Interviewer: The target is an anti-sigma factor antagonist from Pseudomonadota: MRVAKEVRDDRTVLSIQEDRIDAHNSGELKDVVLKTLEGGAQNVVIDLARVQFIDSSGLGALLSGYKNASLRSSGFALAGLQPRVRSMFELTRLHRVFDIYPSLQLALSA

The starting nanobody, numbered sequentially along its chain, is: QVQLQESGGGLVQAGGSLRLSCAASGSTDGILSTGWYRQAPGKEREFVAGIAISLKTKYADSVKGRFTISRDNDTVYLQMNSLKPEDTAVYYCAAPALDLSSPDYFSTYWGQGTQVTVSS

Computed backbone of the complex, before any changes:
């Protein structure tokens, strides 16, 4: 999985450079997030602006990241959901679980 | 897709303690919460305790202060202290998990149950 990592102050941004998160790559997403948290990141922001599609495996990987962040008292936020991906979060009610921002810039200014 | 296995039940004297475990396997990343329920003979199954993925907990009034729920990775524990004969029941763990094929987008998985018997 192609992921761009950037540290800004107390935030670590993981920008997903894939069109899709599904069973083929969700394990890698899970691993990247876990390693970032194990490395001491205090706040993780997942930038999903390029992601056009996510299935149940991808949603599960993001939930795993949230669970791991909660265990470490670390922040975990999502940014830049495209309309179809946002609709999936709304249908599954996961928009009530995650902190979701319309853009990376807004996530970083919070 | 999710399998739940309870363990730790048994016979204990009133005032004693037991620790139940609920080990989850399979597609566990989609689990949203895990709860313990119990059913005594001739009674309806009732909620005992629950833990969300945020680690927020909830308890039935009848067990507050005596029972503690916790999670370690994919295993959820129920520490039961100061047990009373009224706590005698089959204890089940249950976990709602993400299931996009379901009309409600969740399926609830249940364990087979573990017997807890508290003697006076």
């Amino acid at each position: 999985m192609r992921v761009a990592k950037e540290v800004r102050d107390d935030r670590t941004v993981l920008s997903i450079q894939e069109d899709r998160i599904d069973a083929h790559n969700s394990g890698e997403l899970k691993d990247v997030v876990l390693k970032t948290l194990e490395g001491g990141a205090q706040n993780v922001v997942i930038d999903l602006a390029r992601v056009q599609f996510i299935d149940s495996s991808g949603l599960g990987a993001l939930l795993s990241g949230y669970k791991n962040a909660s265990l470490r008292s670390s922040g975990f936020a999502l940014a830049g959901l495209q309309p179809r991906v946002r609709s999936m979060f709304e249908l599954t009610r996961l928009h009530r679980v995650f902190d979701i921002y319309p853009s990376l810039q807004l996530a970083l200014s919070a | 897709q999710v399998q739940l296995q309870e363990s730790g039940g048994g016979l204990v004297q009133a005032g004693g303690s037991l620790r139940l475990s609920c080990a989850a396997s399979g597609s566990t990343d989609g689990i949203l919460s895990t709860g313990w329920y119990r059913q005594a003979p001739g009674k309806e199954r009732e909620f005992v305790a629950g833990i969300a993925i945020s680690l927020k907990t909830k308890y039935a009034d009848s067990v507050k202060g005596r029972f503690t729920i916790s999670r370690d990775n994919d295993t959820v524990y129920l520490q039961m202290n100061s047990l009373k004969p009224e706590d005698t029941a089959v204890y089940y763990c249950a976990a709602p998990a993400l299931d996009l094929s379901s009309p409600d987008y969740f399926s609830t998985y249940w364990g087979q149950g573990t017997q807890v018997t508290v003697s006076s």

Designer: Every structure and binding outcome here is a prediction, and none is measured.

Interviewer: Do the swaps I53->Y in CDR2 and L98->T in CDR3 make this nanobody a better binder?

Designer: No, a worse one, by prediction. One adds an aromatic ring and the other shortens a greasy side chain. Neither sequence settles into a reliable pose, so contacts can't explain it.

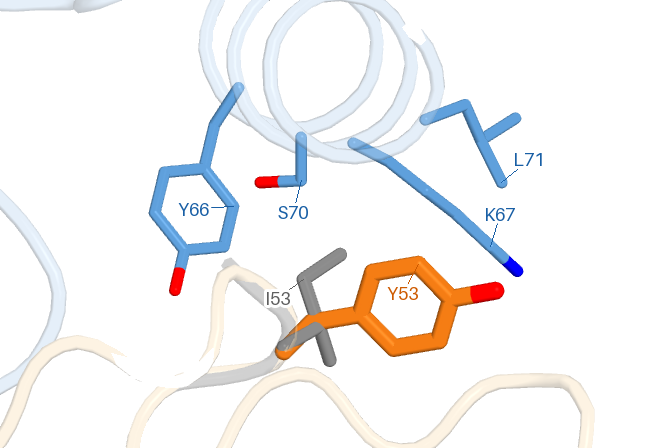
I53->Y near target Y66, K67 and S70, with the old binder laid onto the new pose, the old side chain gray, the new one orange and target residues blue. Only one of the repeated predictions is pictured each time, with dashes for its possible hydrogen bonds; the text goes by what most predictions agree on, which may be fewer bonds.

Interviewer: Does D29->G with L32->W, both in CDR1, sacrifice binding strength?

Designer: Yes, predicted strength drops. The loop loses a negative charge and gains a bulky ring, but with its placement uncertain I can't blame either change.

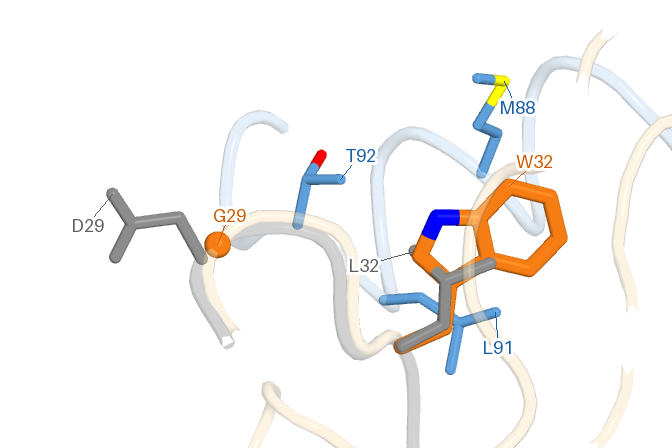
D29->G and L32->W with target M88, L91 and T92, the old binder overlaid on the new pose.

Interviewer: Is the variant with L32->R and I53->T worse at binding than the parent sequence?

Designer: Yes, it's predicted to be worse. Two hydrophobic side chains turn charged or polar, which might remove useful packing surface, though there is no dependable pose to confirm that.

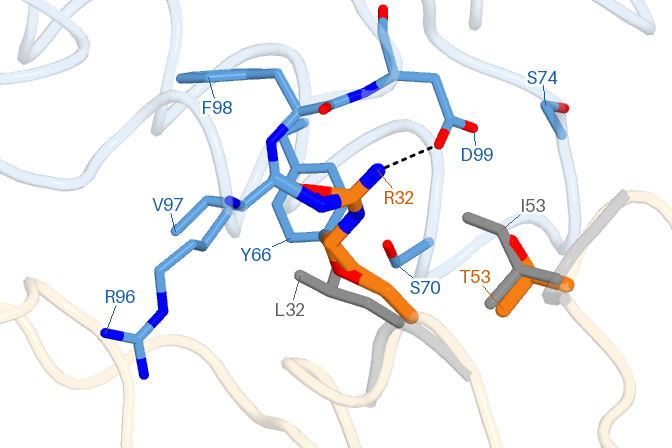
L32->R and I53->T with target Y66, S70 and R96, the old binder overlaid on the new pose.

Interviewer: Would L98->D with F106->Y, both in CDR3, improve our hit?

Designer: No, it's a predicted setback. Both swaps add polarity, but the binding geometry is still unresolved, and so is the cause. The starting nanobody remains the parent sequence.

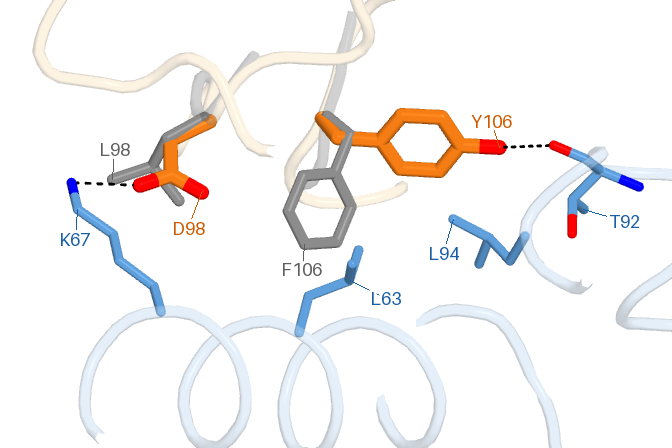
L98->D and F106->Y with target L63, K67, T92 and L94, the old binder overlaid on the new pose.

Interviewer: Do S54->N in CDR2 and Y105->G in CDR3 make a better binder?

Designer: Yes, they're predicted to, and both carry forward. A credible pose now appears, with binder N54 against target Y66 and binder G105 just grazing target T92. Removing the ring may let CDR3 settle, or asparagine may fit better; I can't separate the two.

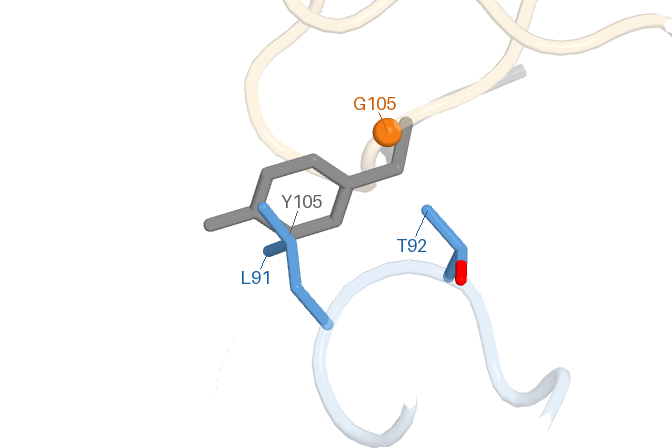
Y105->G beside target L91 and T92.

Interviewer: Does F106->R sacrifice binding strength?

Designer: No, predicted strength improves greatly. The phenylalanine has no stable contact, whereas arginine hydrogen-bonds to the backbone of target T92 and lies against target R93. Binder L32 also gains contact with target L63. The two positive charges sit close, but arginines can stack, and the packing and hydrogen bond apparently outweigh the repulsion. R106 joins the parent sequence.

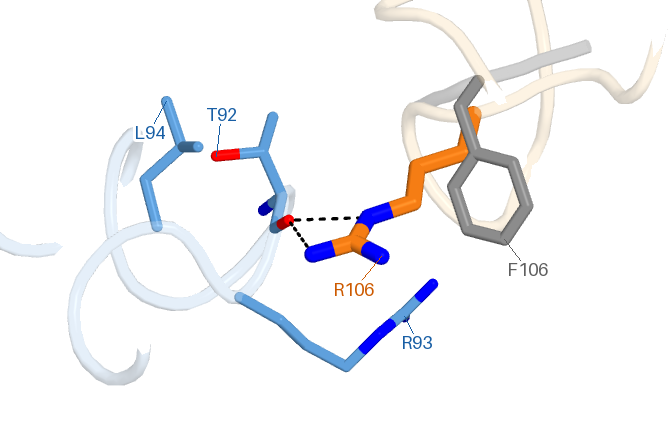
F106->R beside target T92, R93 and L94.

Interviewer: Is the L98->F variant worse at binding than that parent sequence?

Designer: No, it's predicted to be equivalent. Leucine already nestles among target L59, L63, T92 and L94. Phenylalanine also reaches target S56 and G60, while binder L100 picks up target L59 and T92. This largely hydrophobic patch seems content with either side chain, and the added contacts bring no clear benefit. L98 stays.

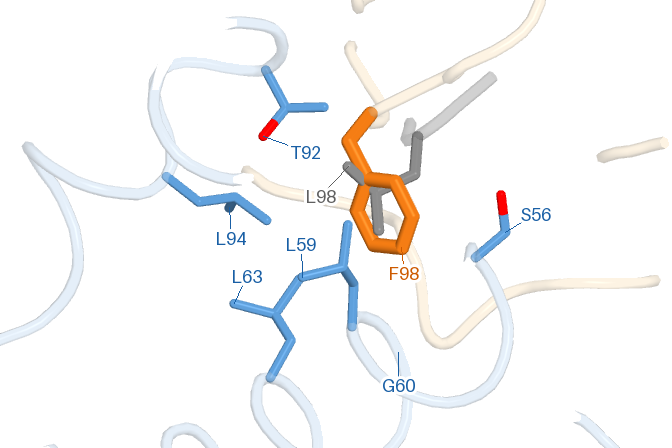
L98->F among target S56, L59, G60, L63, T92 and L94.

Interviewer: Would taking R106->Y improve our hit?

Designer: No, it's a large predicted setback. Tyrosine only brushes target T92 and R93, losing arginine's hydrogen bond and packing. Binder L100 gains contact with target D55, which evidently doesn't compensate.

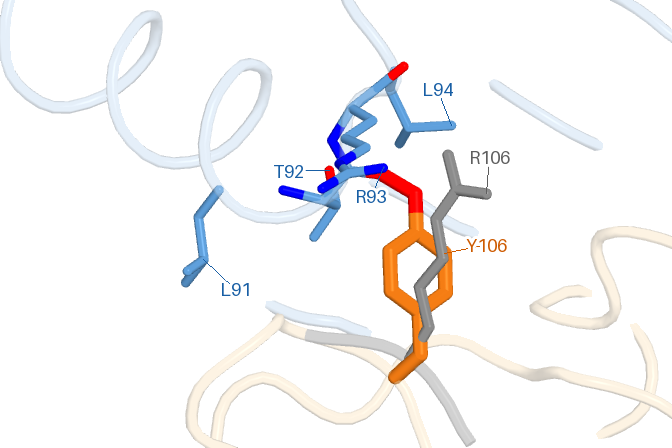
R106->Y beside target L91, T92, R93 and L94.

Interviewer: Do D104->N and R106->L, both in CDR3, make a better binder?

Designer: No, a far worse one, as modelled. Binder position 104 makes only glancing contact either way. Leucine at 106 has no side-chain donor for the backbone of target T92, and it loses the packing against target R93. That seems the likelier cause, though the swaps come together.

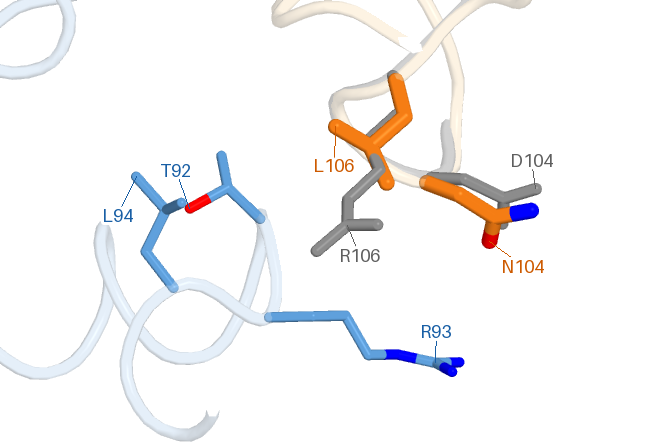
D104->N and R106->L with target T92, R93 and L94.

Interviewer: Does L55->M in CDR2, paired with R106->Y, sacrifice binding strength?

Designer: Yes, a great deal of predicted strength. Methionine loses leucine's contact with target L71. Here tyrosine does rest on target T92 and hydrogen-bond to its backbone, but the packing against target R93 is gone. That bond alone may not replace arginine, although the second swap clouds the comparison.

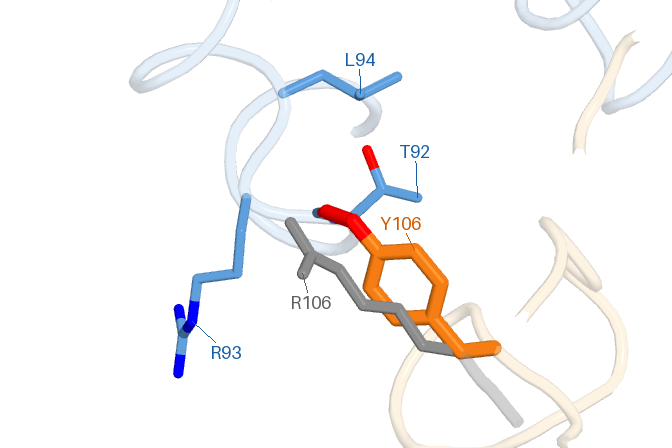
R106->Y beside target T92, R93 and L94.

Interviewer: Is the variant with D29->Y in CDR1 and L100->F in CDR3 worse at binding?

Designer: Yes, it's predicted to be much worse. Binder D29 forms a salt bridge with target K30 and touches target G60; tyrosine keeps only the latter. At 100, phenylalanine retains leucine's contacts with target S56 and M88 and adds L59 and T92. The lost charge pair is a plausible cause, but the larger ring may also fit poorly.

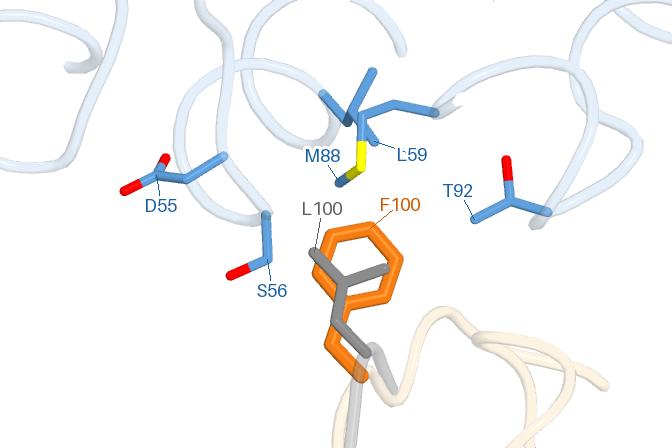
L100->F among target D55, S56, L59, M88 and T92.

Interviewer: Would moving to D104->W improve our hit?

Designer: No, the prediction is a setback. Aspartate skims target L91, T92 and R93, while the tryptophan variant makes a backbone hydrogen bond to R93. That gain doesn't explain the decline. Perhaps the bulk is awkward, or a negative charge helps near target R93 and binder R106.

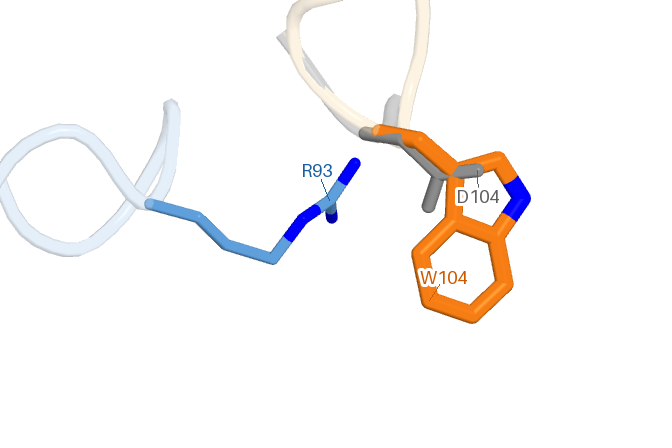
D104->W beside target R93.

Interviewer: Do I53->W and N54->I make this a better binder?

Designer: No, it's expected to be worse. Binder I53 sits against target Y66 and K67, but tryptophan keeps only K67, and isoleucine at 54 hardly reaches Y66. Binder L32 and L98 both lose target L63, and binder L55 loses target L71. Meanwhile binder L100 gains target D55 and L59, plus a backbone hydrogen bond to target S56. Such scattered changes suggest the pair shifts how the whole nanobody sits.

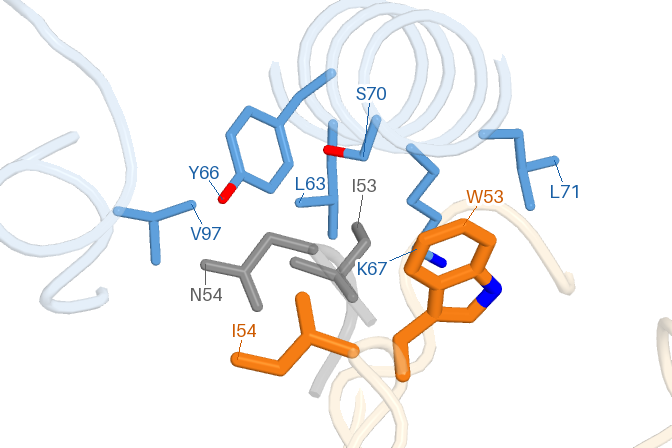
I53->W and N54->I with target L63, Y66, K67 and L71.

Interviewer: Does L55->G sacrifice binding strength?

Designer: No, predicted strength improves, and G55 enters the parent sequence. Leucine leans on target L71 and glycine has no lasting contact, so contacts don't explain the gain. Glycine may allow CDR2 a more comfortable turn. It also hints that losing L71 isn't the main problem in the earlier methionine variant.

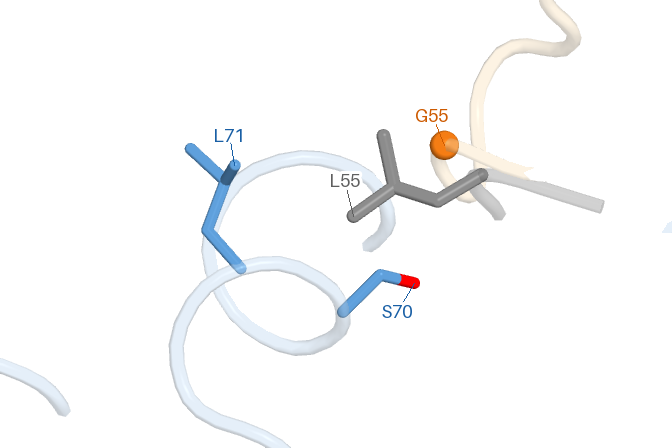
L55->G beside target S70 and L71.

Interviewer: Is the variant with L100->S and R106->Y worse at binding than this parent sequence?

Designer: Yes, far worse by prediction. In the parent sequence, L100 meets target D55, S56 and M88, while R106 holds target T92 and R93. With both replaced, no trustworthy pose remains. R106->Y is already very costly alone, so serine's share is unclear.

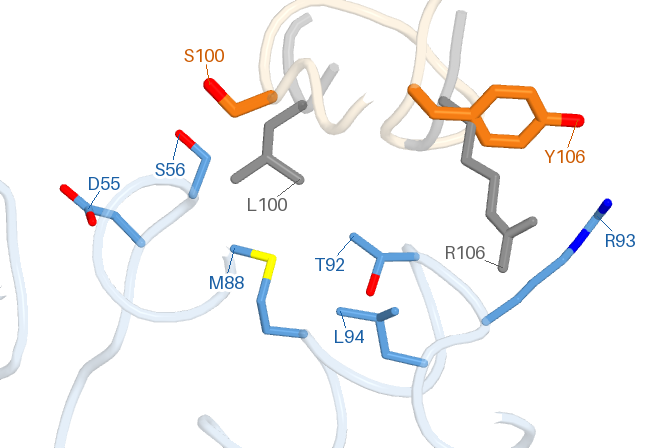
L100->S and R106->Y with target D55, S56, M88, T92 and R93.

Interviewer: Would D104->E improve our hit?

Designer: No, it's a lateral change in predicted binding. Both acids lightly touch target L91, T92 and R93, so the extra length seems to add nothing. D104 stays.

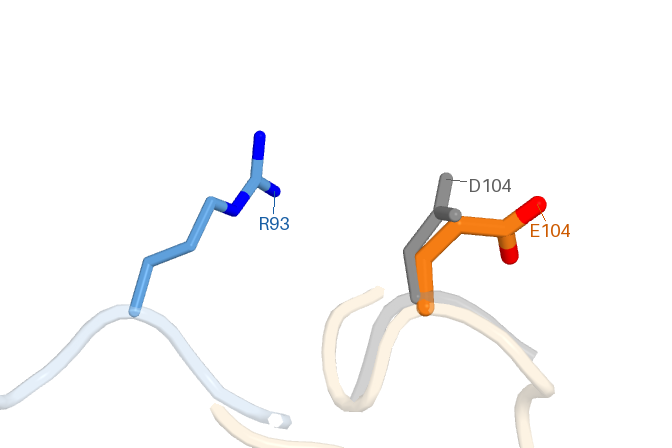
D104->E beside target R93.

Interviewer: Which sequence comes out best overall?

Designer: The one carrying S54->N, L55->G, Y105->G and F106->R. It has a confidently modelled interface and is predicted to bind far better than the start: QVQLQESGGGLVQAGGSLRLSCAASGSTDGILSTGWYRQAPGKEREFVAGIAINGKTKYADSVKGRFTISRDNDTVYLQMNSLKPEDTAVYYCAAPALDLSSPDGRSTYWGQGTQVTVSS

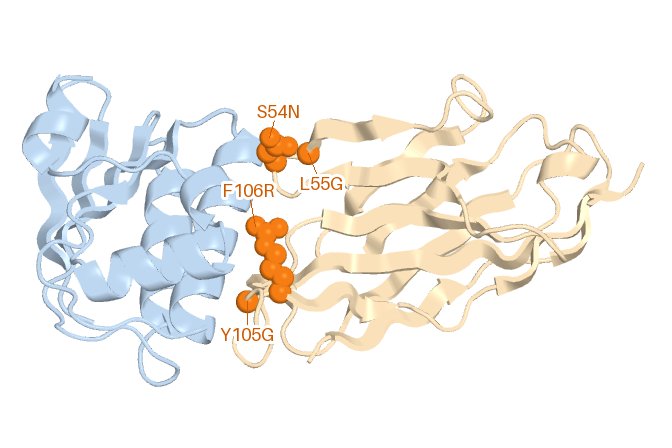
The whole final complex, with the target pale blue, the binder pale orange and side chains that differ from the start as orange spheres.

Interviewer: What does this target want from a binder?

Designer: The predictions most clearly favor arginine at binder 106, bonding to the backbone of target T92 and lying along R93. They accept leucine or phenylalanine at 98, on the helical patch around target L59, L63 and L94. The favored design also sets binder L32, I53 and N54 along the helix bearing target L63, Y66 and K67, with framework R71 and N73 meeting K67. Binder L100 rests by target M88, and binder D29 pairs with target K30. Those CDR choices rest on paired swaps, and the framework positions are untested.

Glycine is favored at binder 55, and at 105 in company with N54, while either acid suits 104. The predictions argue against phenylalanine, tyrosine and probably leucine at 106, against tryptophan at 104 and, less certainly, against large rings at 53 or losing the acid at 29. They don't reward extra contacts for their own sake.